Side-chain edits in a minibinder against yeast Mtc5

The target is the RWD domain of maintenance of telomere capping protein 5 (Mtc5) from Saccharomyces cerevisiae.

Target sequence: EEVSAIGHKFPKVVFEKISVSTRELCLTLNGPWSEENPDDYIFLRISINFPLNYPNKGDPPKFTIEENSNLTMSKRQEILSNLATIGQKYTDSNLYCLEPCIRFVLGEKVSL

Starting binder sequence: NNLTIEEILEIFSSYMRRIDELKALDASGLISGKERERTREELRIARFNAVEAALMYFAKEAQ

Predicted structure:
Amino acid sequence: EEVSAIGHKFPKVVFEKISVSTRELCLTLNGPWSEENPDDYIFLRISINFPLNYPNKGDPPKFTIEENSNLTMSKRQEILSNLATIGQKYTDSNLYCLEPCIRFVLGEKVSL
Amino acid sequence: NNLTIEEILEIFSSYMRRIDELKALDASGLISGKERERTREELRIARFNAVEAALMYFAKEAQ
């Protein structure tokens, strides 16, 4: 249920790696995030590693930014810090955090 | 939520096979623009369904 709503809400999100054995998902945002310059594709690839207790016991996923086309190191650190905060907040309440994390990432690219 | 771990893995594997089939079809060059757009949309949906099954598997393991 967490993901079925995501599939309809976020048509520009692609999960390139889906591994139950390594508990890893790799999310790629591939598309024109700027409506003014449709040829300027924004690329952001985020790896998400799920610990054994997710979503329980305040045990959030670990996020890394594997690739991006236009982010400074400072902005990458800001994104990762916010994702960690969202993950911690939701898993402290035993809630799945994937959708709010995706919404956060998509909001960042729209503004900037 | 009555699904066993084995049932969840079967659902996941089914979507992973579907993903592989759709990727091969898209890469084949045998489908045209409208048909290719439909194939890519089906691929997107299959990927999200596989992720849902993977997350169900993770949650089941946490119990």

All structures and outcomes here are computed predictions, not experimental measurements.

Suppose someone says that F48M+L55W improves the starting binder. Do you agree? Disagree; it is predicted to bind far worse. On the binder's second helix, F48 lies against target I6, G7, V13 and F15, and L55 meets target F50. The variant has no reliably modelled placement, so the lost ring at 48 and the added bulk at 55 both remain suspects. The starting design stays the parent, on which the next step builds.

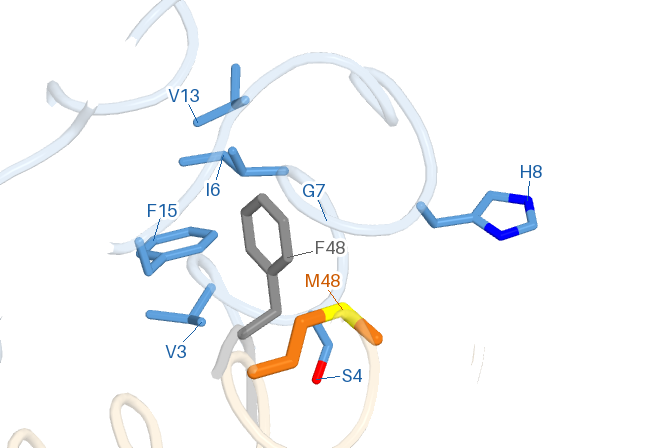
F48M near target I6, G7, V13 and F15, with the old side chain gray, the new one orange and target residues blue. Each close-up shows one of several predicted models, with close polar atoms joined by dashes; the text goes by what most predictions agree on, which may be fewer bonds.

Is A24K+E52T likely to hurt the interaction? Yes, it is predicted to hurt. Position 24, on the first helix, makes no lasting target contact as either residue. T52 keeps the contact E52 has with target V3, hydrogen-bonds to its backbone and reaches S4. However, binder R44 and R47 lose their hydrogen bonds to the backbone of target G7 and F15, which may outweigh the gain. Both edits are dropped.

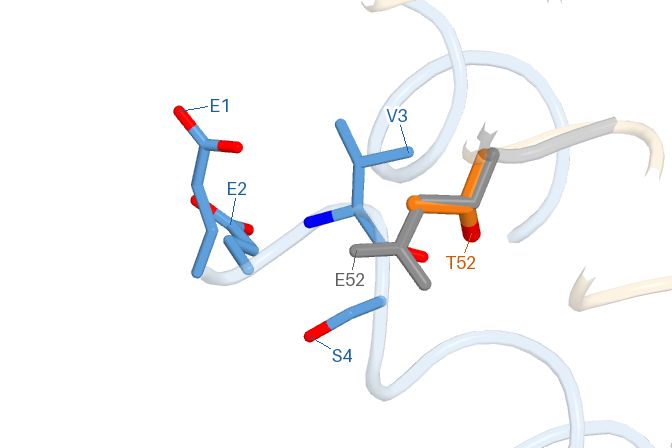
E52T near target V3 and S4.

Would you rate F48W as positive, negative or null for affinity? Positive, by prediction. Tryptophan keeps the contacts with target I6, G7, V13 and F15 and adds F10. Its larger ring plausibly covers more of this mostly nonpolar patch. This variant becomes the parent.

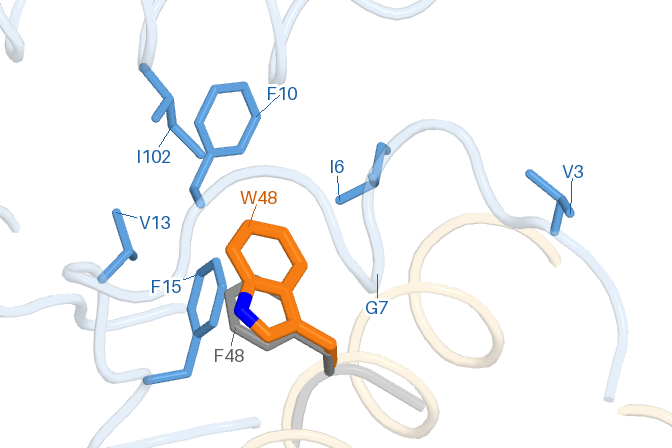
F48W among target I6, G7, F10, V13 and F15.

After W48G+E52V, does the binder attach better? No, it is expected to attach about as before. Glycine gives up nearly all the ring's contacts. Meanwhile V52 rests on target V3 and S4, where glutamate only grazes S4, and binder L55 gains target V3, Y96 and L98. These gains may offset the missing ring, but the parent stays.

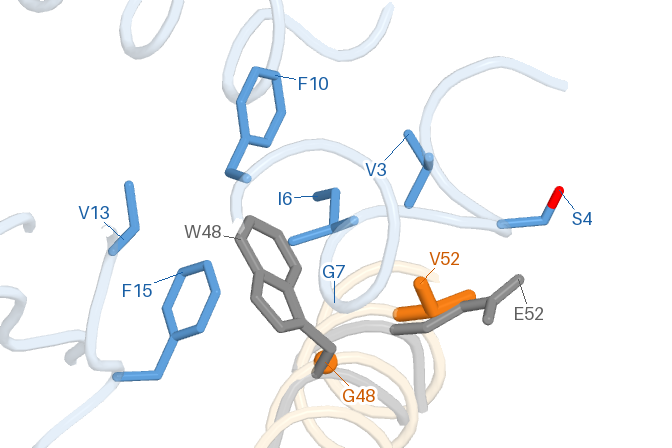
W48G+E52V near target V3, S4, I6, G7 and F15.

How does A54L+E61L change affinity? It is predicted to raise it slightly. On the second helix, A54 only brushes target I18 and V20, whereas the longer leucine settles against V20. L61 gives up the salt bridge from E61 to target R23. Binder M16 and L55 gain target I18 and L98 respectively, while binder F58 loses V20. Added nonpolar contact may repay the lost charge pair, though neither edit can be credited alone. Both are carried forward.

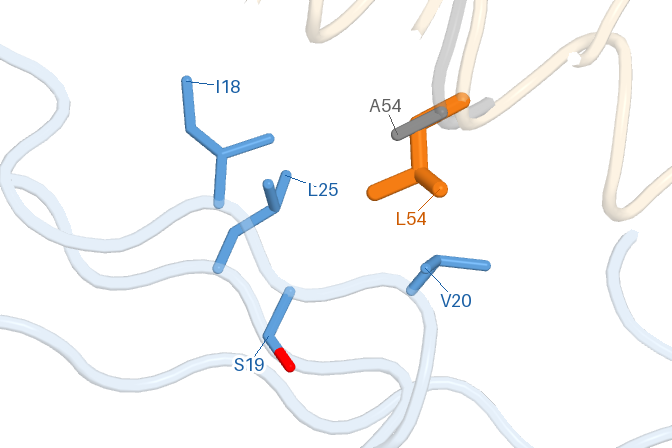
A54L beside target I18 and V20.

Would you agree that S13N+E52V binds better than the parent? Disagree; the two are predicted to be about equal. Position 13, on the first helix, has no stable target contact before or after. V52 meets target V3, where E52 only skims S4 and I6, and binder N49 also gains V3. These contacts bring no clear benefit, and the parent is kept.

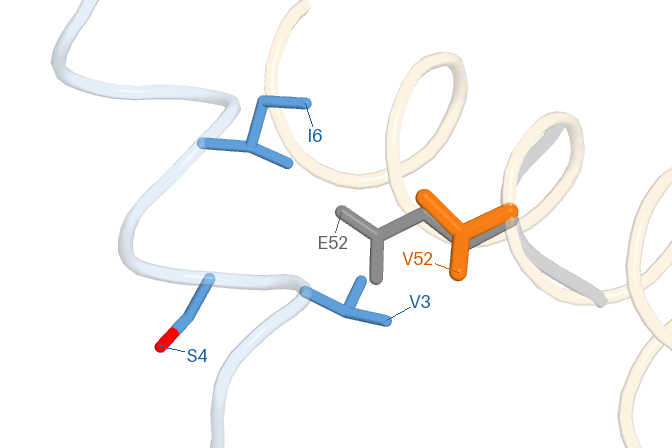
E52V near target V3, S4 and I6.

Should we expect W48G+E52V+M56K to weaken the interaction? No, the modelled interaction stays about the same. Removing the ring loses most contact with its target patch, which in this parent includes I102. K56, like methionine, hardly reaches the target. However, V52 lies on target V3 and I6, binder Y15 and N49 gain V3, and N49 hydrogen-bonds to the backbone of target S4. A closer fit to this target helix may again compensate. The parent is unchanged.

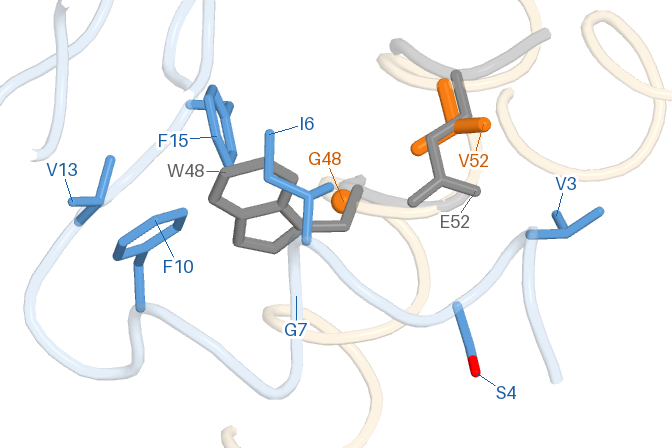
W48G+E52V near target V3, I6, G7 and F15.

Is M56K alone positive, negative or null for affinity? Null, as computed. M56 only grazes target Y96, while lysine forms a salt bridge with target E1. Binder E52 now also sits near E1, a like charge, and binder R47 no longer rests on target F15. These effects may cancel, and the edit is set aside.

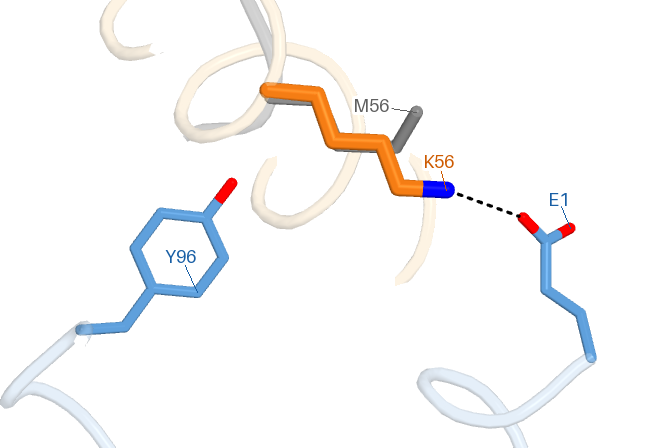
M56K with target E1 and Y96.

Does the binder hold the target better after F58M? No, it is predicted to hold less well. Both side chains, late in the second helix, touch target R23 and F50. Binder L9, E52 and L54 gain contacts, but M16, R47 and L55 lose their packing against target I18, F15 and F50 respectively. A flat, rigid ring may seat this end of the helix better than a flexible chain. F58 stays.

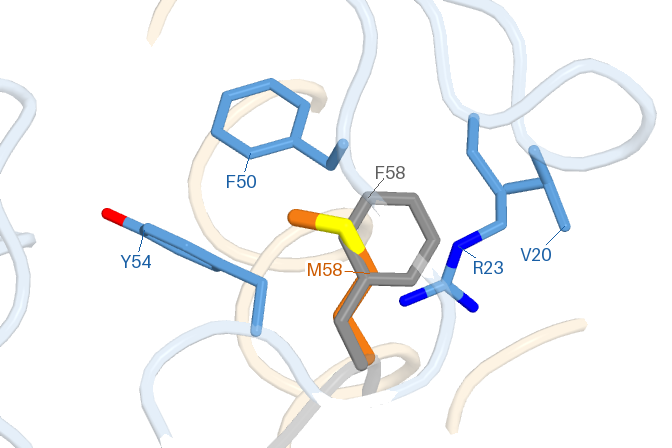
F58M beside target R23 and F50.

What does E52R+L54A+M56R do to affinity? It leaves predicted affinity about unchanged. R52 makes fuller contact with target I6 than glutamate does, while R56, like M56, only skims target Y96. Alanine at 54 largely releases target V20, which binder F58 picks up. Binder E41 gains a hydrogen bond to target H8, but W48 loses target G7 and V13. The exchanges seem to balance, and the parent stays.

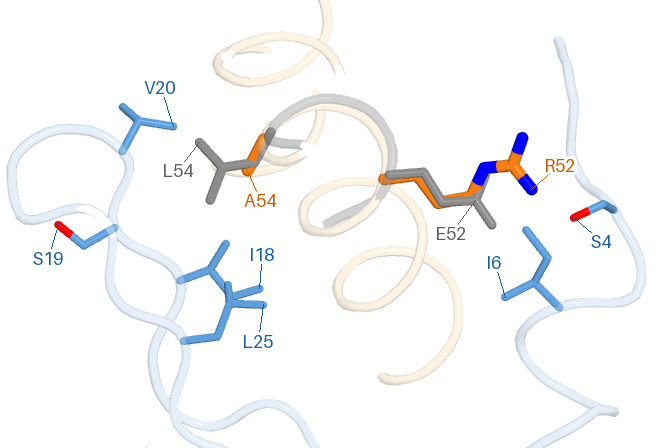
E52R+L54A near target I6, I18 and V20.

Someone claims that W48Y makes a better binder than the parent. Agree or disagree? Disagree; its predicted binding is far worse. Tyrosine keeps target I6, G7, F10 and F15 and hydrogen-bonds to the backbone of F10 and V13, but no longer nestles against V13 or I102. Binder L55 and A62 also lose target F50 and N53. Since the glycine variants fare tolerably, lost bulk alone is an unlikely cause; accommodating the hydroxyl may shift the binder. W48 stays.

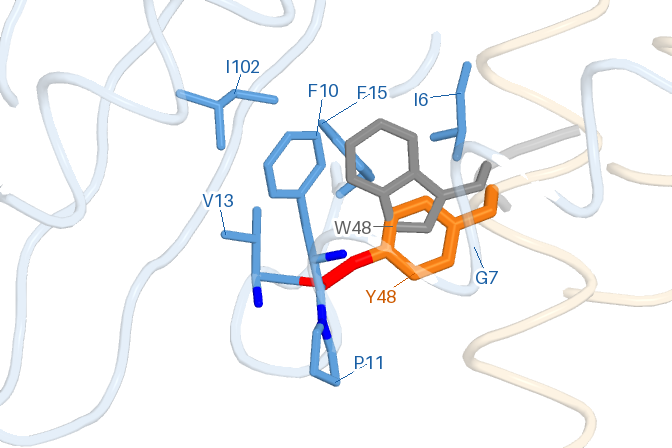
W48Y among target F10, V13, F15 and I102.

Could I19L harm the interaction? Yes, the prediction is far worse. I19, on the first helix, only brushes target I18, and the leucine variant cannot be placed with confidence. So light a contact does not explain the loss, though isoleucine's shape might matter to the binder's own fold. The edit is dropped.

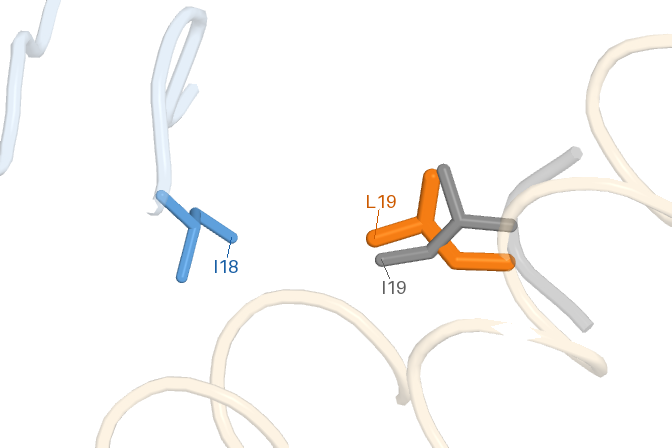
I19L near target I18.

How would you rate W48F+N49T for affinity: positive, negative or null? Null, by prediction. Here phenylalanine reaches the same target residues as tryptophan, including F10 and I102, which may be why the smaller ring suffices this time. T49 loses a faint contact with target S4. Binder R44 gains hydrogen bonds to the backbone of target P11 and V13, while binder M16 and Y57 lose target I18 and V20. The parent is kept.

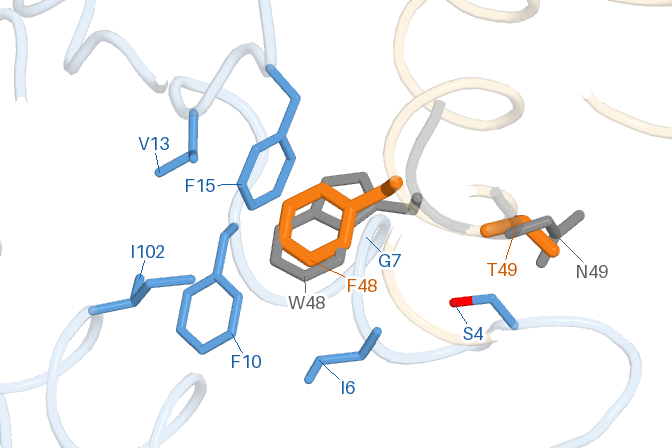
W48F+N49T near target S4, F10, F15 and I102.

Does the binder attach better with I45F+W48L+F58D? No, it is expected to attach far less well. In the parent, I45 has no lasting target contact, W48 covers the patch around target F15, and F58 lies on target R23 and F50. The variant has no dependable modelled position. Replacing both rings, one with a charged group, is a plausible cause, but the edits cannot be separated. None is kept.

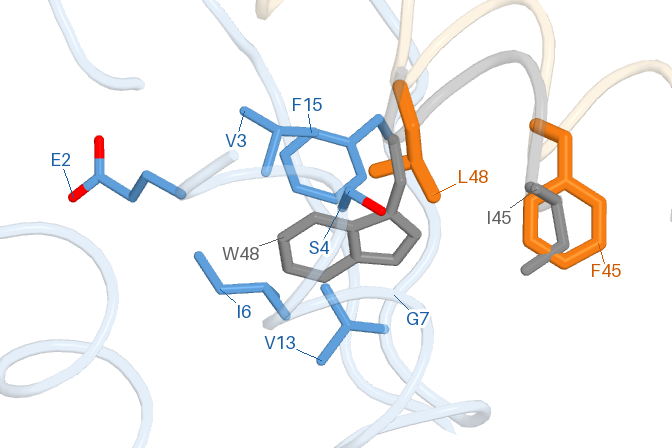
I45F+W48L near target I6, G7, V13 and F15.

How does S13N+E52V+M56K affect affinity? It raises predicted affinity. N13, like serine, makes no stable target contact. V52 sits on target V3 in place of glutamate's glancing contacts with S4 and I6, and K56, like methionine, only brushes target Y96. Neither S13N+E52V nor M56K helps separately, and the contacts do not explain the joint gain. Perhaps lysine is useful near target E1 only once the binder's negative E52 is gone. This variant becomes the parent.

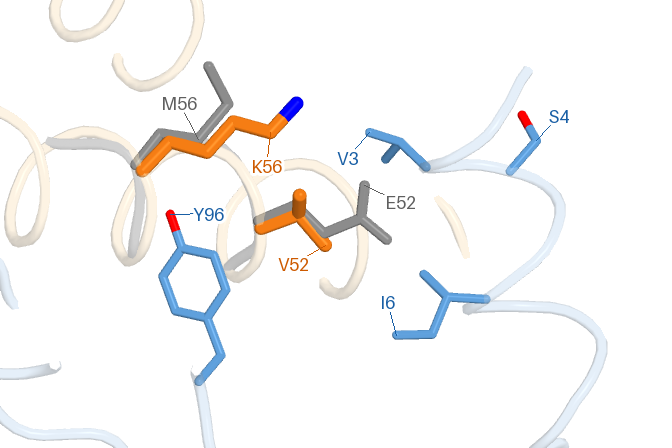
E52V+M56K near target V3, S4, I6 and Y96.

Do you agree that V51F+A62N binds better than this parent? Disagree; it is predicted to bind far worse. V51 fits among target F15, I18 and L25, and A62 touches target N53. No reliable complex emerges for the variant. Phenylalanine may be too large for the valine's site, although A62N could also contribute. Both edits are dropped.

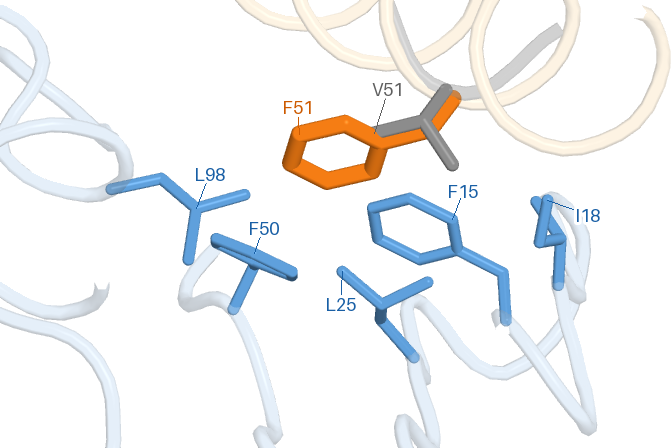
V51F among target F15, I18 and L25.

The best design overall carries S13N+F48W+E52V+A54L+M56K+E61L and is predicted to bind far better than the start.

Final binder sequence: NNLTIEEILEIFNSYMRRIDELKALDASGLISGKERERTREELRIARWNAVVALLKYFAKLAQ

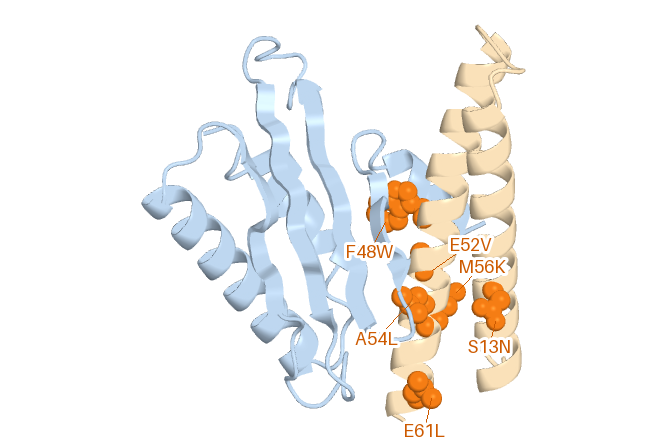
The final complex, with the target pale blue, the binder pale orange and side chains that differ from the start as orange spheres.

For this target, the predictions favor a largely nonpolar helical face. On the binder, that means tryptophan at 48 against target I6, F10, V13, F15 and I102, with phenylalanine comparable alongside N49T. It also means a compact V51 against target F15, I18 and L25, L55 against F50, Y96 and L98, and an aromatic ring at 58 against R23 and F50. Binder F12, M16, L54 and Y57 between them cover target I18 and V20, while binder R44 and R47 hydrogen-bond to the target backbone. At the edge, valine at 52 and lysine at 56 are favored together, in a design that also has N13.

The predictions disfavor tyrosine at 48, methionine at 58 and leucine at 19, as well as the tested combinations that enlarge 51 or 55 or put a charge at 58. They give no assured reward for a new hydrogen bond or salt bridge, so each is best weighed against the contacts lost elsewhere.